# Redesigning a nanobody against Alteromonas RidA

## The target and its site

The target is the enamine deaminase RidA from Alteromonas, possibly a single domain of it. RidA proteins clear reactive enamine and imine intermediates left by amino acid metabolism.

Target sequence: MSVFAASGPVYFPKSSGAAYSKAVQVDNTLYISGLLGMGKGGFSDDFNTQMTQLMANLSSTLSDFNLTSADVFKCTVMIDDMANWAAFNKIYVSFFEPDRLPARSAFGSDGLPANALVELECLAYMPAKG

The binder is a nanobody, numbered here sequentially along the chain rather than by an antibody scheme.

Starting binder sequence: QVQLQESGGGLVQPGGSLRLSCAASGRTSGTVASSWFRQAPGKEREFVAVAFWGRTNAFYADSVQGRFTVSRDDAKNTVYLQMNSLKPEDTAVYYCAIHVATRDGIAVSYWGQGTQVTVSA

The two are predicted to dock like this:
């Protein structure tokens, strides 16, 4: 049986014409662009509020692809001030099943886009279209 | 589109308890999280708690950890904040929020109008 050659990456654009894709799919992996805790009115100055919004934004993005937190297998977190690590971690882990925590890298940064306090980049498993 | 109605606030003595309710109406499908915030007079709004749909664990601000508990009744579209061992410093207007997924990757947050909790010494 002849199957068309697998195409390269599938790019999912942002509606705003940003300088990056919302996500890119390569085979069974969805590469989600770094998310910020941006809300309708911008960023909260409170880390916990901004972190809550960030995880809600991740949930919203995953739902666009019919995915959930259970499909996320790797995240990279960038924190403007590592003093917020404990607060980050408490909200972060509450989003995932305790026995299905994604692989993770974390580090402090010298600032983030738009003066965000935290940014999160995740990879999710995306089953073959079928 | 989504309306939130908070209730359960009031006057209580230190050490007492209150249960706040936040009833949602309108198009709430796609809700991914609920949260509680509070604002005392002359202070900025403060995070209290968050719960994500599909998870049983919630996260709490350090100032309320062990005293406050979030729960929900999905059949009634209602989120609750159980507040125990109340202290004068818990006096504030309490706001609930729900966060609804959208197709552009930014969850929309809907806020209640607030309910006053007063803990009098």
């Amino acid at each position: 049986m002849s199957v068309f050659a697998a195409s390269g990456p599938v790019y999912f654009p942002k509606s705003s014409g940003a300088a990056y894709s919302k996500a890119v799919q390569v085979d069974n992996t969805l590469y989600i662009s770094g998310l910020l805790g941006m809300g309708k009115g911008g960023f909260s100055d409170d880390f916990n509020t901004q972190m809550t919004q960030l995880m809600a934004n991740l949930s919203s993005t995953l739902s666009d692809f019919n995915l959930t937190s259970a499909d996320v297998f790797k995240c990279t977190v960038m924190i403007d001030d590592m003093a917020n690590w404990a607060a980050f971690n408490k909200i972060y882990v509450s989003f995932f099943e305790p026995d299905r925590l994604p692989a993770r890298s974390a580090f402090g940064s010298d600032g983030l886009p738009a003066n965000a306090l935290v940014e999160l980049e995740c990879l999710a498993y995306m089953p073959a279209k079928g | 589109q989504v309306q939130l109605q908070e209730s359960g606030g009031g006057l209580v003595q230190p050490g007492g308890s209150l249960r706040l309710s936040c009833a949602a109406s309108g198009r709430t499908s796609g809700t991914v999280a609920s949260s509680w915030f509070r604002q005392a007079p002359g202070k900025e709004r403060e995070f209290v708690a968050v719960a994500f749909w599909g998870r049983t664990n919630a996260f709490y601000a350090d100032s309320v950890q062990g005293r406050f508990t979030v729960s929900r009744d999905d059949a009634k579209n209602t989120v609750y904040l159980q507040m125990n061992s109340l202290k004068p410093e818990d006096t504030a207007v309490y706001y609930c929020a729900i966060h609804v997924a959208t197709r552009d990757g930014i969850a929309v947050s809907y806020w209640g109008q607030g309910t006053q909790v007063t803990v009098s010494a």

The site on the target is mostly helical. One stretch runs from N48 through T49, T52, Q53, M55 and A56 to S59 and S60. A second, K90, I91, S94 and F95, leads into a loop of F96, E97 and P98. The loop at M38, G39 and K40 and the strand residue K22 lie at the margins. The surface is therefore mixed: greasy side chains, small polar ones, and a few charges.

In the starting design, CDR2 covered the second stretch. The binder's F52 contacted M55, I91 and F95, and its R55 paired with E97. CDR3 lay along the first stretch, with A107 against A56.

Structures and binding changes alike were computed by a model, not measured, so whether any of these designs really binds is unknown. Each design altered the incumbent, the best binder so far, which at the outset was the starting design.

## F52I with A107Y

This design put isoleucine at 52 in CDR2 and tyrosine at 107 in CDR3. The variant's affinity probably sank far below the incumbent's, which stayed as it was. F52 had rested on the target's M55, I91 and F95, while A107 touched A56 and made backbone hydrogen bonds to Q53 and N57. With both changes in place, the model could not settle on a credible way for the two proteins to dock. Tyrosine's bulk may have crowded the spot that alanine filled, but the loss can't be divided between the two changes.

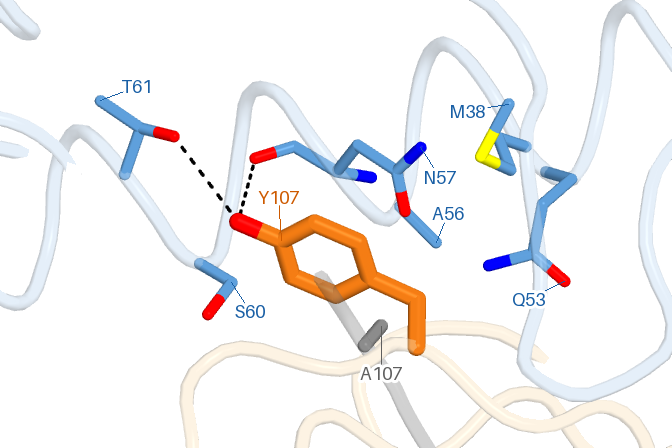
A107Y on the binder, with the old side chain in gray, the new one in orange, and target residues including Q53, A56 and N57 in blue. Only one of the repeated predictions is pictured each time, with dashes for its possible hydrogen bonds; the description keeps to bonds found in a majority of the models.

## G54K with A107N

Here lysine replaced glycine at 54 in CDR2, and asparagine replaced alanine at 107. With these changes the binder became, by prediction, a far weaker one, and the incumbent stood. G54 had only grazed the target's E97, whereas A107 sat against A56 with its backbone bonded to Q53 and N57. Again no trustworthy docked arrangement emerged. Asparagine is larger and more polar than alanine, which may have suited the contact with A56 poorly, though G54K could share the blame.

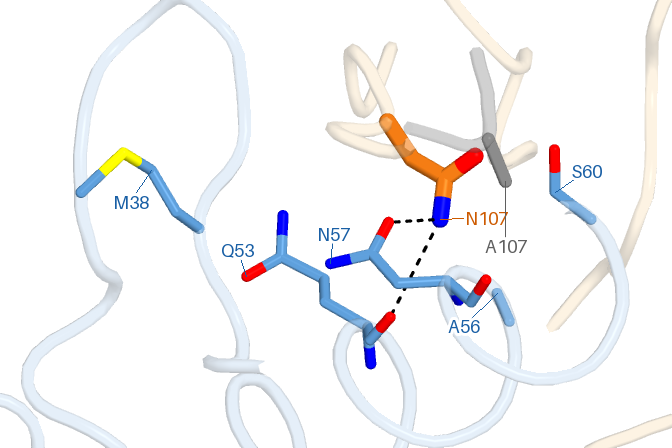
A107N on the binder, shown with target residues M38, Q53, A56, N57 and S60.

## R55L with N57R

Both changes fell in CDR2, in effect moving an arginine from 55 to 57. After R55L and N57R, the predicted affinity for the target was about the same, and neither change was kept. R55 had lain over the target's F95, F96 and E97, with a salt bridge to E97; L55 kept only F95. Meanwhile N57, which had merely brushed S94, became an arginine that hydrogen-bonded to the backbone of V93 and F96 and rested on P98. The new contacts may have paid for the lost salt bridge.

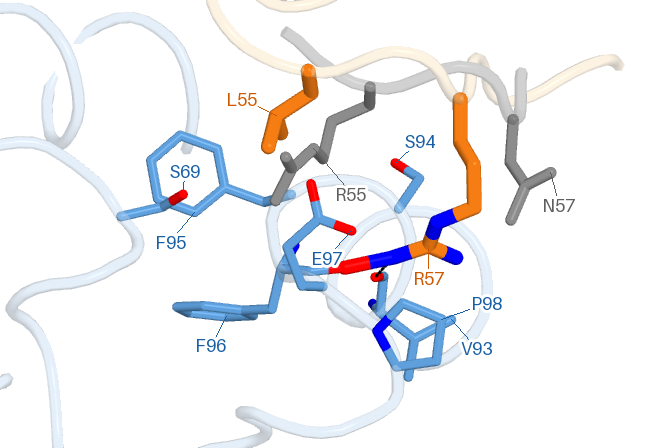
R55L and N57R on the binder, with target residues from S94 to P98 alongside S69 and V93.

## F52K with N57L

This design placed lysine at 52 and leucine at 57, both in CDR2. F52K with N57L on the binder: predicted binding far down vs. the incumbent, which was retained. F52 had been in contact with M55, I91 and F95 of the target, and N57 had scarcely met S94. The model gave no convincing complex to compare. A positive charge is a poor substitute for an aromatic ring among greasy side chains, so F52K is the likelier culprit, but N57L was not tested apart from it.

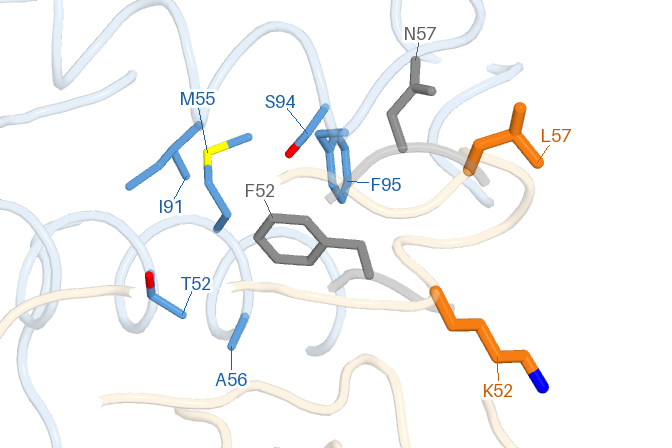
F52K and N57L on the binder, with target residues including M55, I91, S94 and F95.

## R55Q with R103S

Glutamine went in at 55 in CDR2 and serine at 103 in CDR3. The variant's affinity probably stayed about level with the incumbent's, so the incumbent was left unchanged. Q55 gave up the salt bridge to the target's E97 but hydrogen-bonded to S69 and to the backbone of F95 and E97, still lying on F95 and F96. S103 kept the backbone hydrogen bond to K22 that R103 had made. Neutral polar contacts seem to have stood in for the lost charge pair.

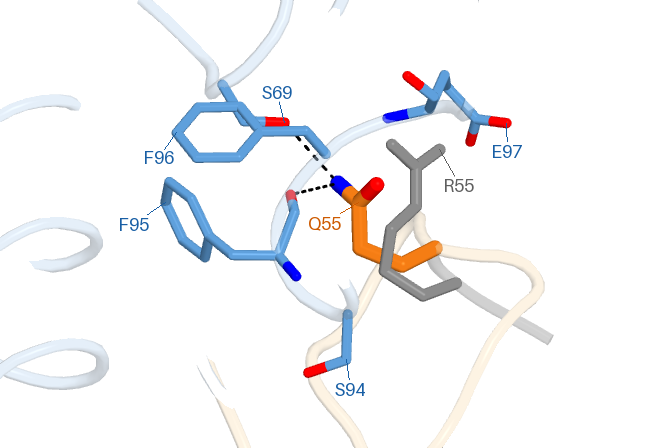
R55Q on the binder, with target residues S69, S94, F95, F96 and E97.

## T56P with H99Y

Proline replaced threonine at 56 in CDR2, and tyrosine replaced histidine at 99 in CDR3. The binder was expected to become a tighter one, and both changes were carried forward into a new incumbent. H99 had touched only A56 on the target; Y99 reached T52 and Q53 as well. P56 made no more than a glancing contact with E97, where T56 had made none. The larger aromatic side chain at 99 offers a plausible reason for the gain, although T56P came with it.

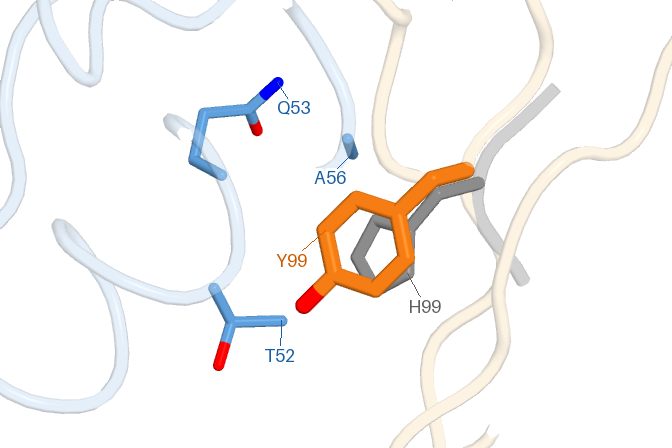
H99Y on the binder, with target residues T52, Q53 and A56.

## T31I with Y99L

This design put isoleucine at 31 in CDR1 and leucine at 99, the CDR3 position just altered. After T31I and Y99L, the predicted affinity was higher, and both changes joined the incumbent. L99 touched only A56, giving up Y99's contacts with T52 and Q53. Nearby, V50 and F52 now met T52, and F52 also regained I91. Residue 31 had no steady contact before or after. A compact, greasy side chain may suit A56 while leaving room for its neighbors, but the contacts do not fully explain the gain.

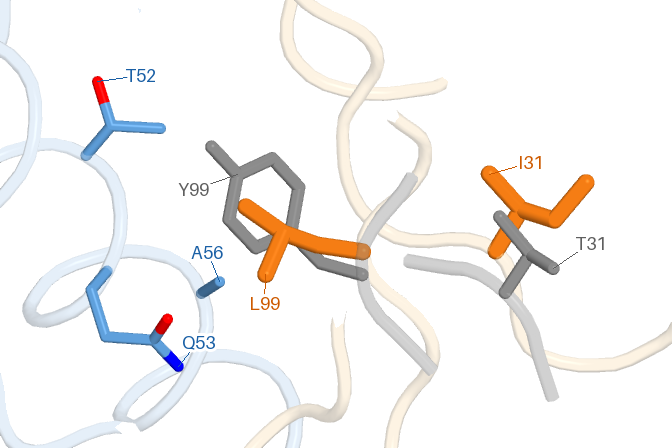
Y99L and T31I on the binder, with target residues T52, Q53 and A56.

## F52I with V108A

Isoleucine was placed at 52 again, this time with alanine for valine at 108 in CDR3. F52I with V108A on the binder: predicted binding far down vs. the incumbent, which stayed in place. F52 had spanned the target's T52, M55, I91 and F95; I52 held F95 and picked up S94 but lost the other three. A108 also lost V108's contact with K40. Isoleucine is smaller than phenylalanine and has no ring, which fits the thinner contact, though both positions lost ground.

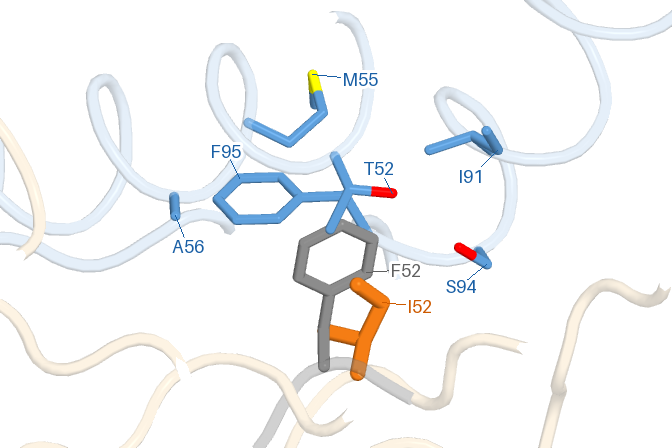
F52I on the binder, with target residues including T52, M55, I91 and F95.

## F52Y with T102F

Here tyrosine replaced phenylalanine at 52, and phenylalanine replaced threonine at 102 in CDR3. The variant's affinity probably sank far below the incumbent's, and neither change was adopted. Yet Y52 still lay on M55, I91 and F95, added A56, and hydrogen-bonded to the backbone of the target's T52. F102 kept the backbone hydrogen bond to S60, and D62 gained a salt bridge with K90. These contacts do not explain so large a predicted drop.

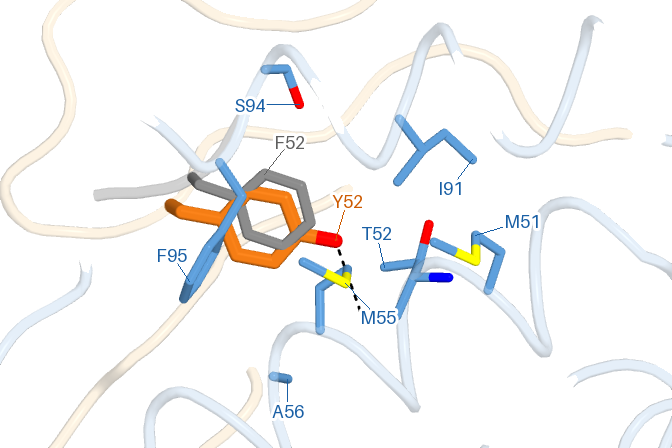
F52Y on the binder, with target residues including T52, M55, A56, I91 and F95.

## F52V with R55F

Both changes were in CDR2: valine at 52 and phenylalanine at 55. With them the binder became, by prediction, a weaker one, and the incumbent remained. V52 kept M55 and F95 but lost T52 and I91. F55 traded R55's hydrogen bonds and its salt bridge with E97 for broad contact with M55, L58, S59, L62, S69, F95 and F96. Elsewhere, F59 let go of N48, and T102 lost its backbone hydrogen bond to S60. An aromatic ring at 55 evidently did not make up for the smaller side chain at 52 and the losses around it.

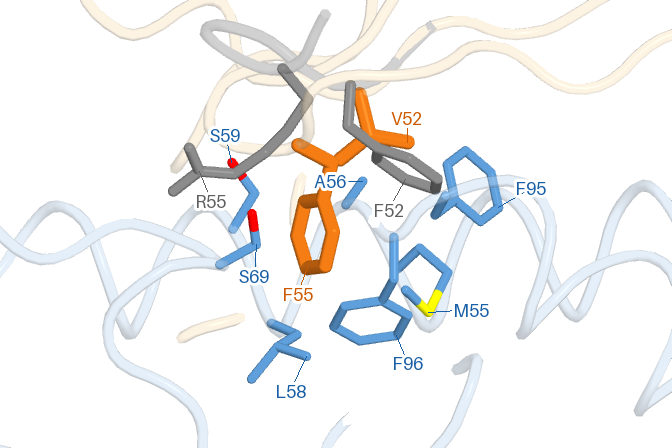
R55F and F52V on the binder, with the old binder laid onto the new pose and target residues including M55, L58, S69, F95 and F96.

## R103H with A107S

This CDR3 pair put histidine at 103 and serine at 107. After R103H and A107S, the predicted affinity was far lower, and the incumbent was kept. R103 had only skimmed K22 and D64, whereas H103 hydrogen-bonded to D64. S107 preserved A107's backbone hydrogen bonds to Q53 and N57 and its contact with A56, and its side chain added hydrogen bonds to S60 and the backbone of A56. On paper the interface gained polar contacts, so the contacts leave the drop unexplained.

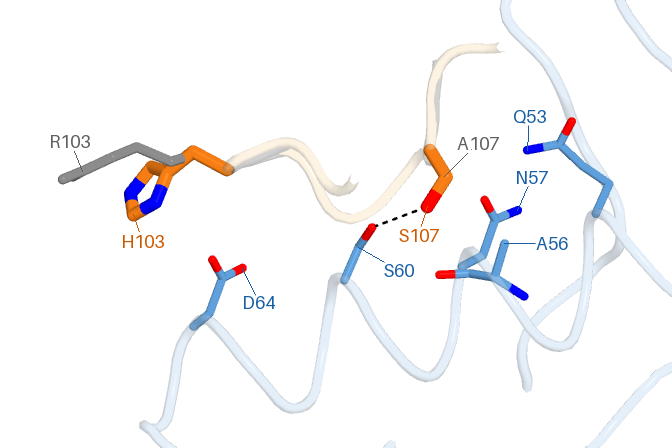
A107S and R103H on the binder, with target residues Q53, A56, N57, S60 and D64.

## R103G with A107S

Serine returned at 107, now beside glycine at 103. R103G with A107S on the binder: predicted binding down vs. the incumbent, which carried on unchanged. S107 again kept the contacts A107 had made and hydrogen-bonded to the backbone of A56. G103 made a backbone hydrogen bond to S60. Nearby, the binder's D104 paired with the target's K22 but came close to D64, a like charge, while I106 lost G39 and V108 lost K40. Those losses and the charge clash may have contributed.

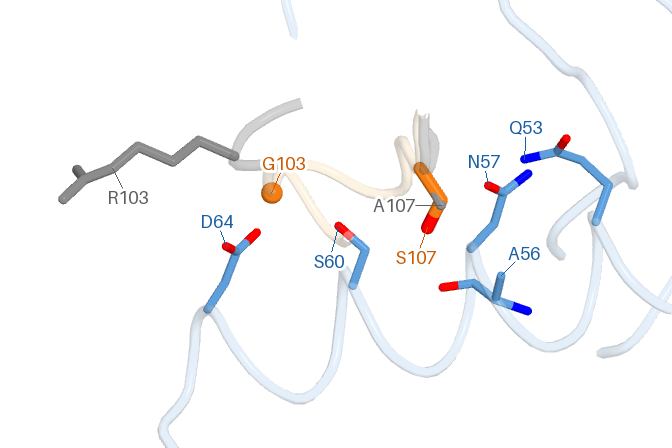
A107S and R103G on the binder, with target residues Q53, A56, N57, S60 and D64.

## R55K with N57T

Lysine replaced arginine at 55, and threonine replaced asparagine at 57, both in CDR2. The variant's affinity probably stayed about level with the incumbent's, and neither change was taken up. K55 still lay on the target's F95 and F96 but lost the hydrogen bonds to S69 and the F95 backbone, along with the salt bridge to E97. T57 grazed S94 much as N57 had. Keeping the contact with the two phenylalanines may have been enough to hold the prediction steady.

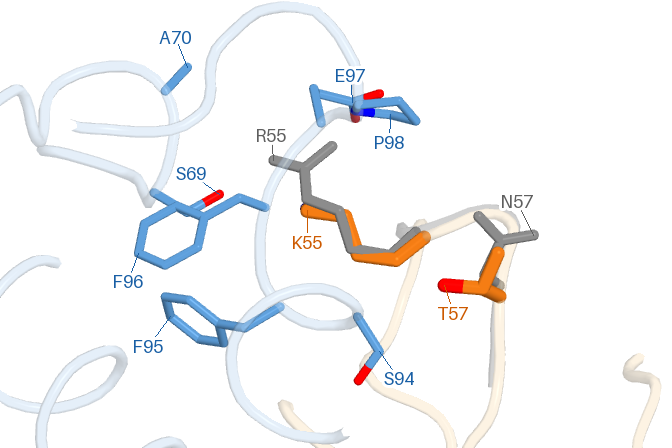
R55K and N57T on the binder, with target residues including S69, F95, F96 and E97.

## P56T with L99H

This design restored the starting residues at both positions, threonine at 56 and histidine at 99. The binder became, by prediction, a far weaker one, and the incumbent kept P56 and L99. H99 touched T52 as well as A56, and other gains appeared: D62 paired with K90, R103 made a backbone hydrogen bond to K22, and S109 hydrogen-bonded to Q53. F52, however, lost T52. Histidine is more polar than leucine and may suit A56 less well; residue 56 had no steady contact either way.

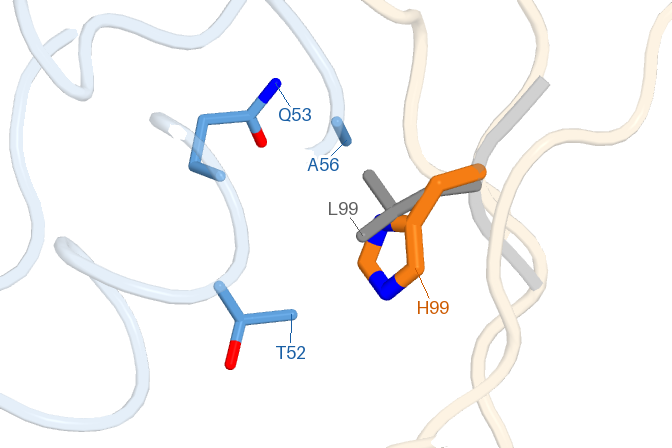
L99H on the binder, with target residues T52, Q53 and A56.

## R55Q with V108K

Glutamine was tried again at 55, now alongside lysine at 108 in CDR3. After R55Q and V108K, the predicted affinity was higher, and both changes entered the incumbent. Q55 lost the salt bridge with E97 but kept its hydrogen bond to S69, gained one to the E97 backbone, and still lay on F95, F96 and E97. K108 stayed against the target's K40, a surprising neighbor for another positive charge. D62 also gained a salt bridge with K90, which may have helped, but the contacts do not show which change mattered.

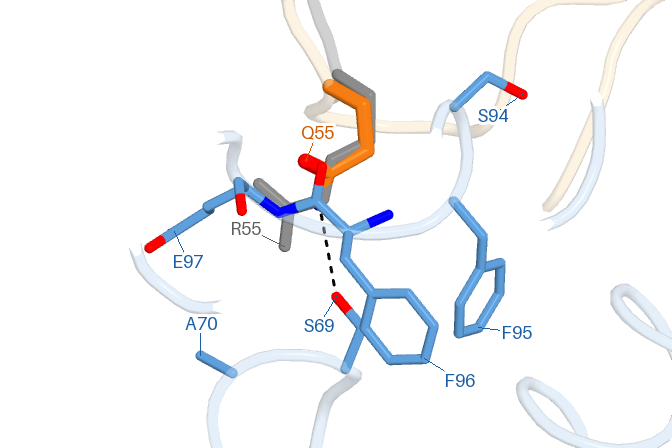
R55Q on the binder, with target residues including S69, F95, F96 and E97.

## N57I with F59Q

Isoleucine replaced asparagine at 57, and glutamine replaced phenylalanine at 59, both in CDR2. N57I with F59Q on the binder: predicted binding far down vs. the incumbent, which was not altered. F59 had covered the target's N48, K90 and I91; Q59 kept K90 and met S94 but lost the other two. V50 and F52 both lost T52, and P56 lost P98. I57 merely brushed S94 and P98, as N57 had. Swapping a large aromatic ring for a polar chain probably cost the contact with I91.

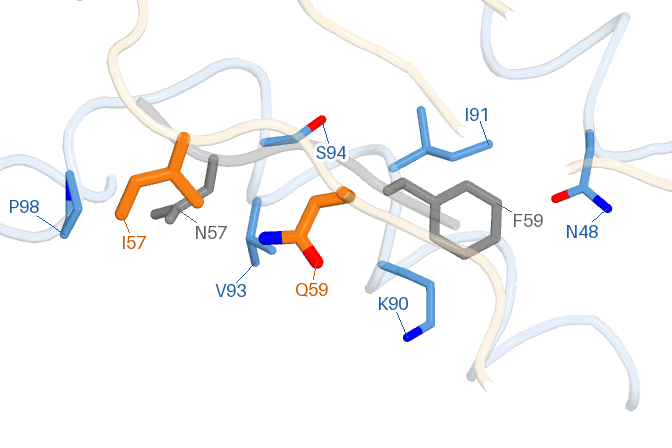
F59Q and N57I on the binder, with target residues including N48, K90, I91 and S94.

## P56V with D104G

Valine replaced proline at 56 in CDR2, and glycine replaced aspartate at 104 in CDR3. The variant's affinity probably stayed about level with the incumbent's, so P56 and D104 remained. V56 held the same contact with the target's P98. G104 lost D104's salt bridge with K40, and I106 and K108 lost their contact with that lysine too. The K40 edge may therefore contribute little to the predicted binding.

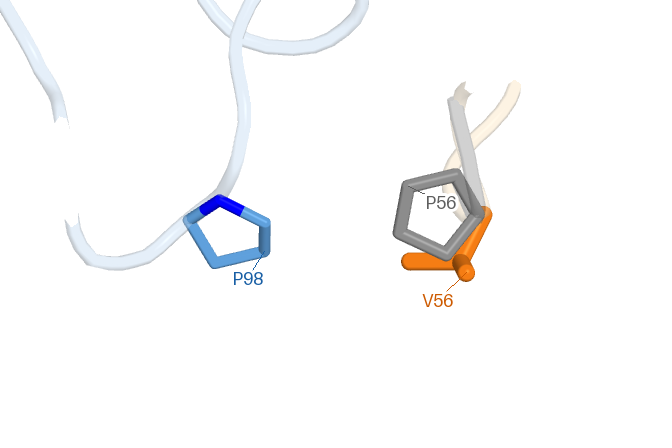
P56V on the binder, with target residue P98.

## The final binder

The overall best was the incumbent carrying T31I, R55Q, T56P, H99L and V108K, with a predicted affinity far above the starting design's.

Final binder sequence: QVQLQESGGGLVQPGGSLRLSCAASGRTSGIVASSWFRQAPGKEREFVAVAFWGQPNAFYADSVQGRFTVSRDDAKNTVYLQMNSLKPEDTAVYYCAILVATRDGIAKSYWGQGTQVTVSA

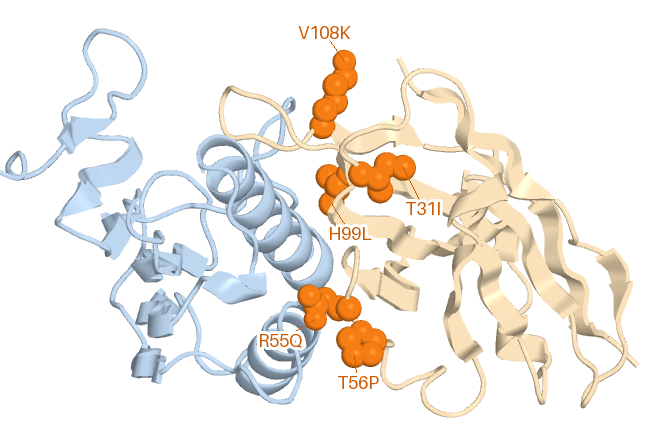
The whole final complex, with the target in pale blue, the binder in pale orange, and the side chains that differ from the start as orange spheres.

## What this target wants from a binder

The predictions favor a large, greasy aromatic at 52, facing the target's T52, M55, I91 and F95. Isoleucine, valine, lysine and tyrosine there all came with predicted losses, though always beside a second change, and tyrosine's loss remains unexplained. Phenylalanine at 59, over N48, K90 and I91, also looks worth keeping, on the evidence of one paired design.

At 107, the predictions favor alanine against A56. Tyrosine, asparagine and even serine accompanied losses, so both bulk and added polarity look risky. At 99, leucine beside A56 looks best: tyrosine appeared better than histidine, leucine better than tyrosine, and a return to histidine fell far back, each time with a partner change.

Position 55 is more forgiving. Leucine, lysine and glutamine all held level in some pairing, so the salt bridge to E97 seems dispensable; glutamine was also part of a gain, while phenylalanine appeared only in a weaker design. Position 57 tolerated arginine and threonine, but its greasy replacements were tested only beside risky changes. Position 56 accepted proline or valine near P98, and the D104 pairing with K40 looks optional.

The broad lesson is to protect the greasy core formed by 52, 59, 99 and 107 first, and to explore polar variety at 55 and 57. Extra hydrogen bonds alone did not predict a better binder.